The surface of a small RNA-binding domain poses an awkward chemical problem. Charged and polar side chains, already well served by water, lie among a few hydrophobic ones, and a binder has to repay the cost of drying whatever it covers. The target here was an RNA-binding S4 domain protein from Eubacteriales, possibly a single domain of the full protein, and the binder was a nanobody of 124 residues.

Target sequence: MAEPIEIQTPFIKLEQLLKLAGAFPTGGGCKEAIQSGQVQVNGAVCLLRGKKLHPGDQVTCGGHIWQVITP

Starting nanobody: QVQLVESGGGLVQAGDSLRVSCAGSGFTDDFDIMGWFRQAPGKEREFVASITDDGKAYYADSVRGRFTISRDNAESMMYLQMNSLKPEDTAVYYCAAHDEDDDDEPPGYVSQYWGQGTQVTVSS

Predicted structure:
Amino acid sequence: MAEPIEIQTPFIKLEQLLKLAGAFPTGGGCKEAIQSGQVQVNGAVCLLRGKKLHPGDQVTCGGHIWQVITP
Amino acid sequence: QVQLVESGGGLVQAGDSLRVSCAGSGFTDDFDIMGWFRQAPGKEREFVASITDDGKAYYADSVRGRFTISRDNAESMMYLQMNSLKPEDTAVYYCAAHDEDDDDEPPGYVSQYWGQGTQVTVSS
Repeated sequence: MAEPIEIQTPFIKLEQLLKLAGAFPTGGGCKEAIQSGQVQVNGAVCLLRGKKLHPGDQVTCGGHIWQVITP
Repeated sequence: QVQLVESGGGLVQAGDSLRVSCAGSGFTDDFDIMGWFRQAPGKEREFVASITDDGKAYYADSVRGRFTISRDNAESMMYLQMNSLKPEDTAVYYCAAHDEDDDDEPPGYVSQYWGQGTQVTVSS
């Protein structure tokens, strides 16, 4: 059950998506979650805070799923 | 093309130490972050440790205090020192490296690279 994240730009970076979604109360939490292997992009663990996400990409963390969409 | 090759795996007894290495090639700059993952038979690949290009390390709870990750950017090497090994540490150990994605890159460019793995077996 993926929650939509609508973007107005060609992409959103992974850390920015997690912040926008409110996955963690601070930006430091998002950085640590990514760099400690807690976050998957399209089913593969991604350690890159700056991973560019485009419409159709899915992010999984802590049992939550988000999908990047266009308006 | 970027390639990662693991080495240093083997058969050891519980309580022993072992160091595995990951050699990188393929004419790229330093990777932003590198890491070790492992996969036991019949299980999904799991995170073990990661290290940023400036040396900050992260560890899975199951290995914290026993394993130490390090990297040598000048030699394009990453290491995992595994102390106090337990039978549950038995797995194929994979290194991974991540480079920043760039939408100017050619089609088919990947931002995440994996080695082929090295077997670590810990007997009791």

Structures and outcomes alike were computed rather than measured, so every effect on binding reflects how a predicted interface was rated. Nanobody residues are numbered sequentially, not by an antibody scheme. Each mutant was made from, and compared with, the best design to that point, called the reference. The first reference was the starting nanobody, which could not be placed on the target with confidence.

Basically, D101I in CDR3 pushed predicted binding downward. It replaced one carboxylate in a very acidic stretch of the loop with a branched hydrocarbon. Neither version had a reliable position on the target, so no contact could explain the drop, and the mutation was left behind.

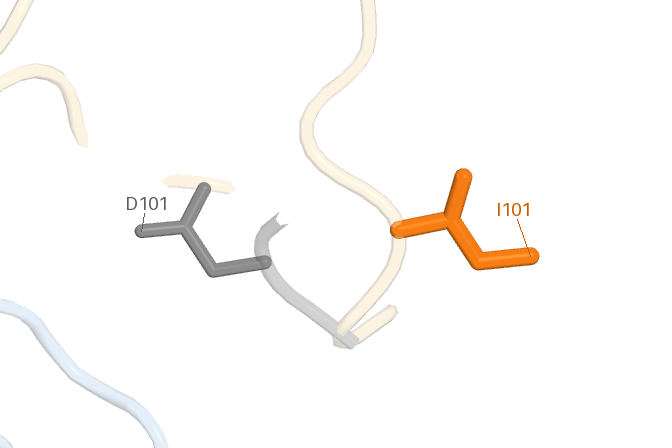
The D101I site, with the old binder laid onto the new pose and no target residue near enough to draw; close-ups show the old side chain in gray, the new one in orange and target residues in blue. These views use one predicted model apiece and draw its polar contacts as dashes; the text counts only contacts that most of the models share.

Next came D32L in the binder's CDR1, and the predicted affinity was lowered relative to the reference. This was another exchange of charge for hydrophobic surface, and again the binding mode was uncertain both before and after. The result offered little structural guidance, and D32 stayed.

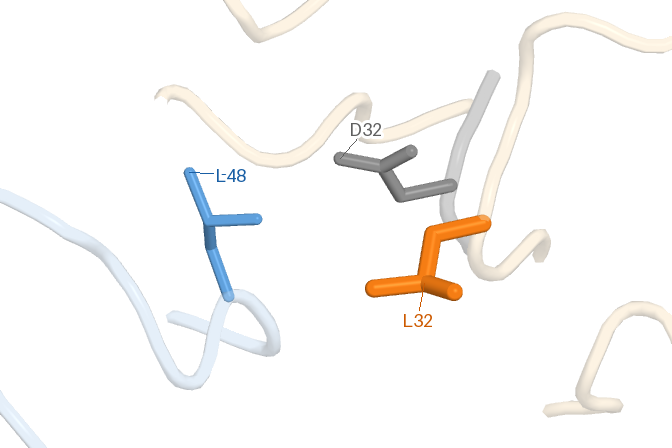
The binder's D32L mutation, shown with target L48.

In terms of binding the target, S111V in CDR3 presumably made the binder inferior to the reference. A small hydroxyl-bearing side chain became a larger, nonpolar one, but the nanobody still found no dependable placement. With no trustworthy contacts to compare, the cause remained unknown, and serine was kept.

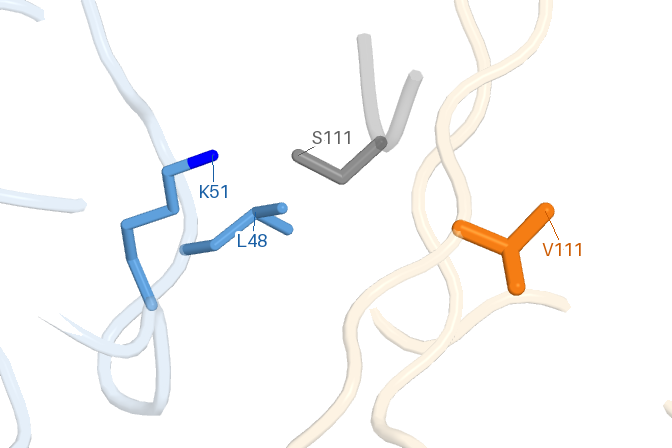
The S111V mutation, shown with target L48 and K51.

With the reference as the baseline, V110S in CDR3 greatly raised the predicted affinity. Where the valine version had lacked a credible pose, the serine version settled onto the target, with S110 lying against target G50 and hydrogen bonding to its backbone. Glycine leaves its main chain accessible, which plausibly suited a small polar partner. This mutant became the reference.

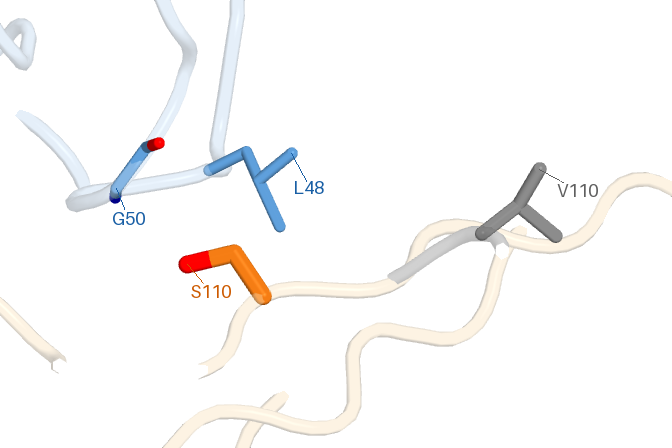
The V110S mutation with target L48 and G50, the old binder laid onto the new pose.

Together, S50T in CDR2 and D102S in CDR3 rendered the binder far less potent at binding, by prediction. In the reference, binder S50 hydrogen bonded to the backbone of target Q35, and D102 formed salt bridges with target K31 and R49. The mutant had no convincing pose. Threonine's extra methyl group may have crowded a close backbone contact, and serine could not supply the aspartate's charge. Either could have been responsible, and neither was retained.

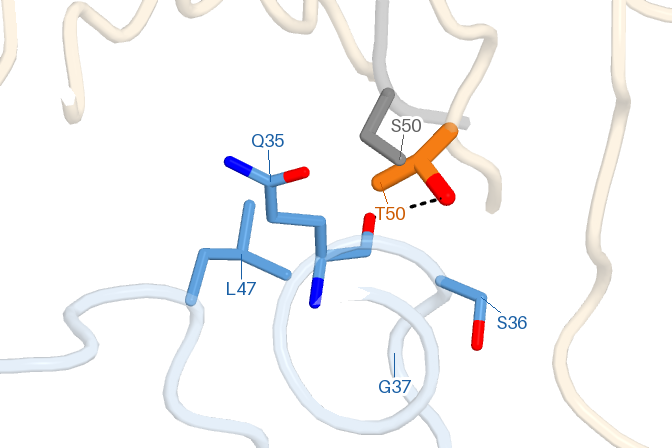
The binder's S50T mutation, shown with target Q35, S36, G37 and L47.

Basically, the CDR3 pair P106T and P107W pushed modelled binding sharply downward. P106 had rested against target K13 and Q16, while P107 lay on target R49 and G50 and made a backbone hydrogen bond to K13. Neither replacement held a consistent contact. Binder I33 gained packing on target L47, but the salt bridge from binder E105 to target K19, the hydrogen bond from S110 and the packing of binder Q112 on target L48 all disappeared. Adjacent prolines restrict a loop's shape, so the damage may have spread through a change in conformation. The two mutations could not be judged separately, and both prolines stayed.

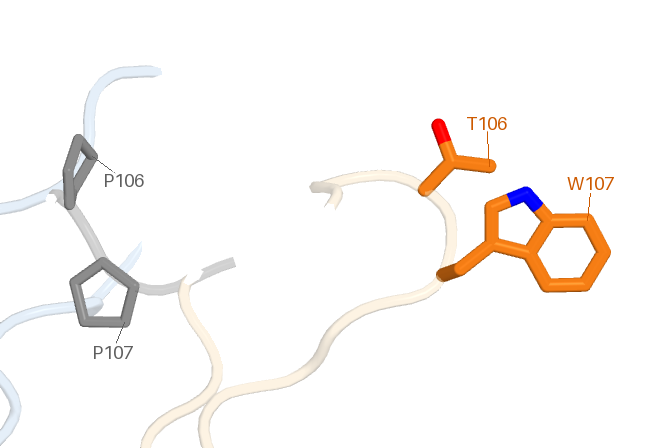
The P106T and P107W mutations, with the old binder laid onto the new pose and no target residue near enough to draw.

The next mutant carried D99S in CDR3, and its predicted affinity fell far below that of the reference. D99 had made no persistent contact with the target, and the serine only grazed target L48. Yet the binder shifted, losing the E105 salt bridge to target K19 and the contacts of both prolines with target K13. The aspartate may have helped to organize the loop from within, although the interface contacts could not establish that. It was kept.

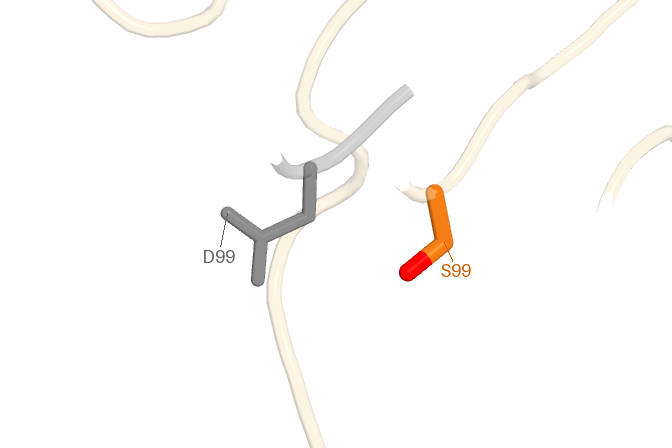
The D99S site, with no target residue near enough to draw.

For binding the target, Y58L in CDR2 presumably left the binder much inferior to the reference. The tyrosine had lain across E32, Q35 and S36 on a target helix, and with leucine the complex could no longer be placed reliably. A broad, flat ring with a polar tip probably suited this polar surface better than a shorter, branched hydrocarbon. Y58 remained.

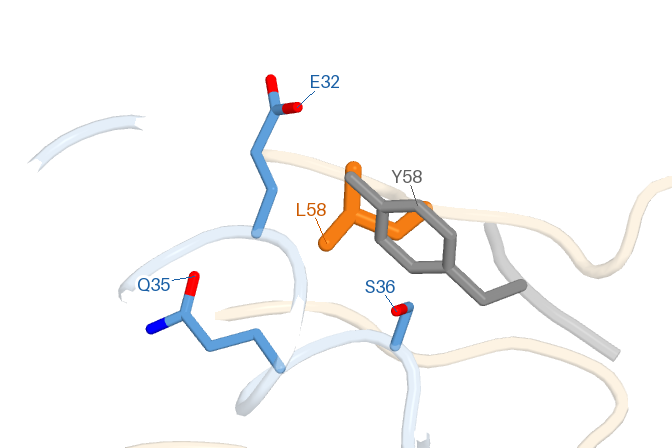
The Y58L mutation, shown with target E32, Q35 and S36.

Against the same baseline, Y58F combined with E100Y in CDR3 greatly lowered the computed affinity. Phenylalanine kept the ring that had covered the target helix but lacked its hydroxyl. E100 had packed against target L48 and R49 and hydrogen bonded to the backbone of R49 and G50, an arrangement that a bulky tyrosine would be unlikely to reproduce. No credible pose survived. Because the mutations came together, this did not show that the Y58 hydroxyl was essential, and both were discarded.

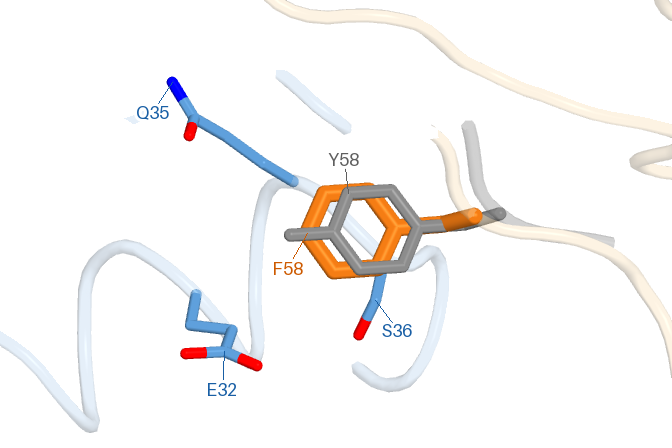
The Y58F mutation, shown with target E32, Q35 and S36.

H98Y in CDR3 appeared, in the prediction, to render the binder less potent than the reference. The histidine had sat on target L47 and L48. The larger tyrosine lay on target C46 and L47 and hydrogen bonded to the backbone of V45, and the pose moved. Binder I33 gained contact with target L47, D101 reached target K52, and Y58 hydrogen bonded to target Q35. However, binder F47 left target V45, and E100 lost both its packing and its backbone hydrogen bond at target R49. Those losses apparently outweighed the gains, and the reference stood.

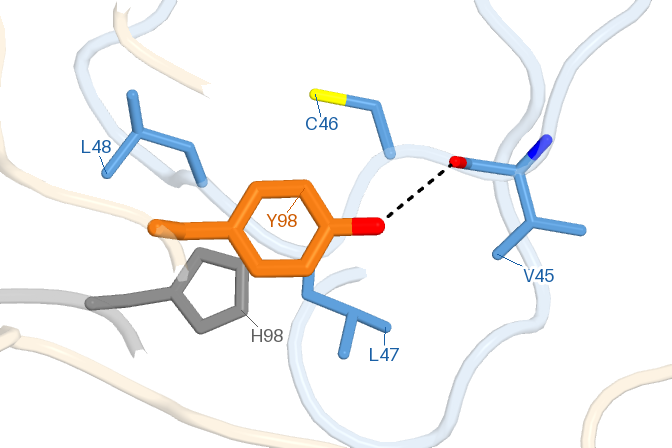
The H98Y mutation, shown with target V45, C46, L47 and L48.

Basically, H98Y together with Q112E, also in CDR3, pushed predicted binding upward. This time Y98 covered target L47 and L48, as the histidine had. Position 112 went from packing on L48 to just brushing target K51. As the pose shifted, binder I33 met target L47 and D103 formed a salt bridge with target K13, while the E105 salt bridge and the proline contacts with K13 were lost. Since H98Y alone had been unfavorable, Q112E made the difference in the presence of the tyrosine, though it was never tested by itself. A negative charge near K51 may have helped, but no salt bridge was seen there. Both mutations entered the reference.

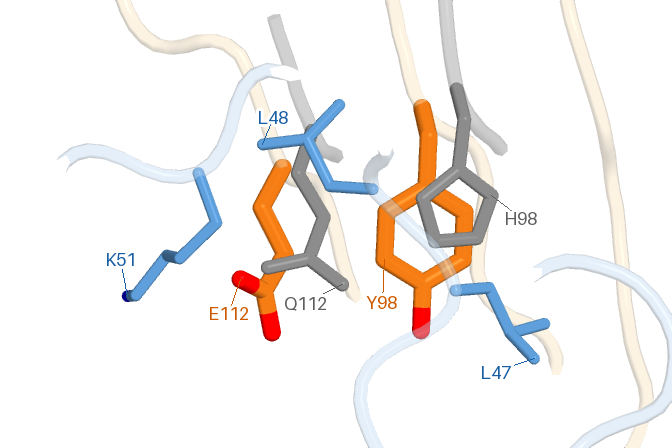
The H98Y and Q112E mutations, shown with target L47, L48 and K51.

Then came Y58E in CDR2, with which the expected affinity was greatly lowered. The tyrosine in this reference covered target Q35 and S36, whereas glutamate reached only S36. Binder K56 gained a salt bridge with target E32, and D103 lost its bridge to target K13. Glutamate offered less surface and brought a negative charge near E32. Taken with the leucine result, this suggested that neither hydrophobicity nor polarity alone could stand in for the tyrosine, which was kept.

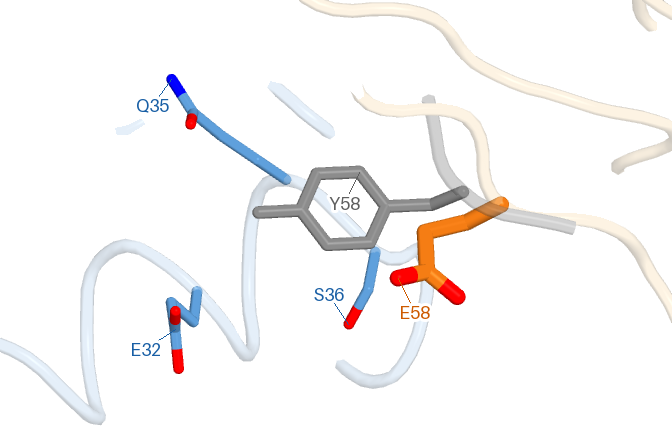
The Y58E mutation, shown with target E32, Q35 and S36.

In terms of binding, E112D in CDR3 presumably made the binder inferior to the reference. The charge was preserved, but the side chain was one methylene shorter, and the glancing contact with target K51 gave way to no lasting contact at all. Reach therefore seemed to matter, although so light a contact was thin evidence. E112 stayed.

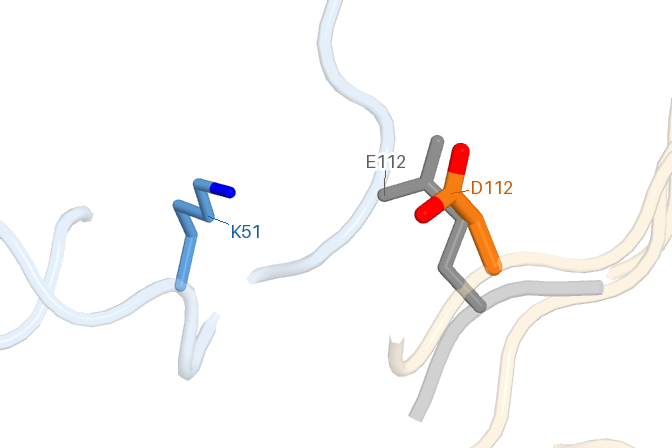
The E112D mutation, shown with target K51.

With the reference as the baseline, S50E in CDR2 plus D99N in CDR3 severely lowered the predicted affinity. Binder S50 had hydrogen bonded to the backbone of target Q35, D99 had only skimmed target L48, and the mutant could not be positioned with confidence. Glutamate may have been too large for the serine's place, while asparagine removed the same charge as the unfavorable D99S. The blame could not be divided, and neither mutation was carried forward.

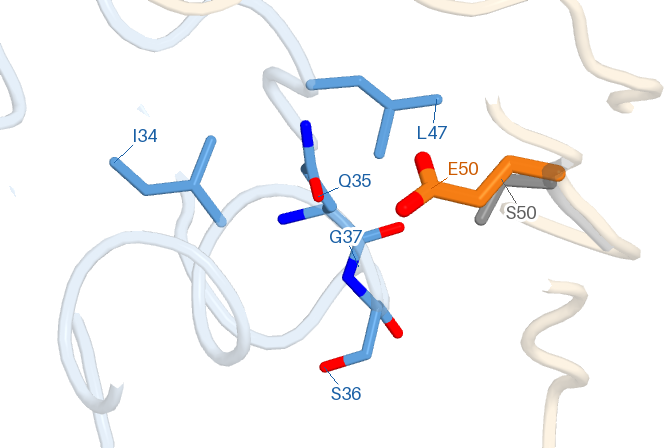
The binder's S50E mutation with target I34, Q35, S36, G37 and L47, the variant laid onto the earlier design's pose.

I33L in CDR1 was predicted to render the binder more potent than the reference. Both isomers packed against target Q35 and L47, but the pose adjusted. Binder K56 gained a salt bridge to target E32 and P106 returned to target K13 and Q16, while Y58 came off target Q35 and D103 lost its bridge to K13. Moving the branch point away from the backbone may have let the surfaces seat better with the same hydrophobic volume. This mutant became the reference.

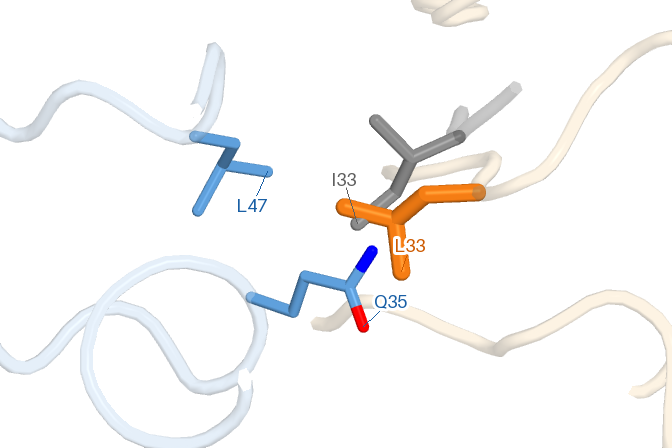
The I33L mutation, shown with target Q35 and L47.

Basically, the CDR3 reversion S110V pushed computed binding steeply downward. Serine and valine both lay against target L48 and G50, but with valine, binder P107 lost contact with G50 and Y58 lost a hydrogen bond to target E32. The serine's earlier hydrogen bond to G50 was not evident in this reference, so that bond alone could not explain why serine was preferred both times. More likely, the branched valine fitted poorly and disturbed the seating of the loop. S110 was retained.

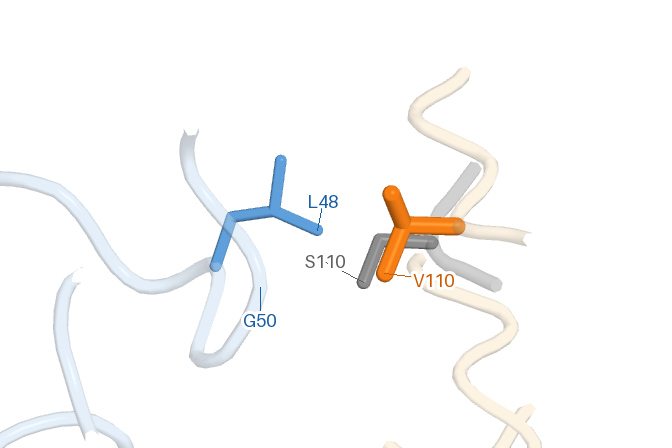
The S110V mutation, shown with target L48 and G50.

The best design overall was the I33L mutant, which also carried V110S, H98Y and Q112E. Its predicted binding was far better than that of the starting nanobody, and its interface was modelled with confidence.

Final nanobody: QVQLVESGGGLVQAGDSLRVSCAGSGFTDDFDLMGWFRQAPGKEREFVASITDDGKAYYADSVRGRFTISRDNAESMMYLQMNSLKPEDTAVYYCAAYDEDDDDEPPGYSSEYWGQGTQVTVSS

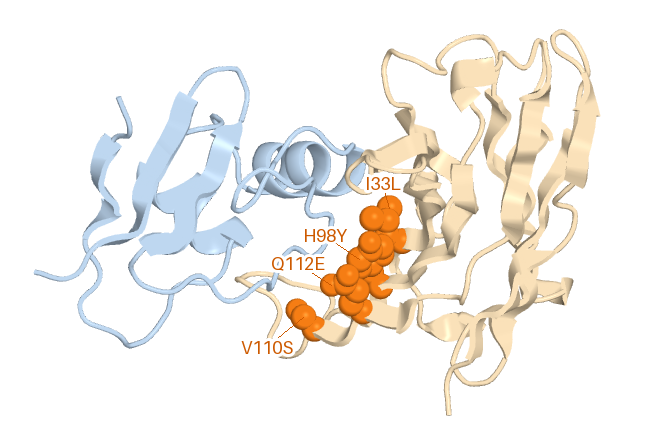
The whole final complex, with the target in pale blue, the binder in pale orange and the side chains that differ from the start as orange spheres.

The predictions favored a binder that covered the target's hydrophobic loop residues V45, L47 and L48 with nonpolar and aromatic side chains. Binder L33, Y98 and the framework residues F37 and F47 did this, though the framework pair was never varied. Y98 was favored only alongside E112, which ended up against target L48 and did better than the shorter aspartate. At the target helix, the favored arrangement had binder Y58 packing on E32 and S36 and hydrogen bonding to E32, K56 pairing with E32, and a small S50 bonding to the backbone of Q35. Around target R49 and G50, it had binder E100 bonding to the backbone, P106 and P107 extending the contact to target K13 and Q16, and above all a small serine at 110.

The clearest things to avoid, by prediction, were valine at binder position 110, leucine or glutamate at 58, and serine in place of D99, despite how little that aspartate touched the target. Changes at binder positions 50, 100, 102, 106 and 107 also fared badly, but only in pairs, so their individual requirements remained inferences.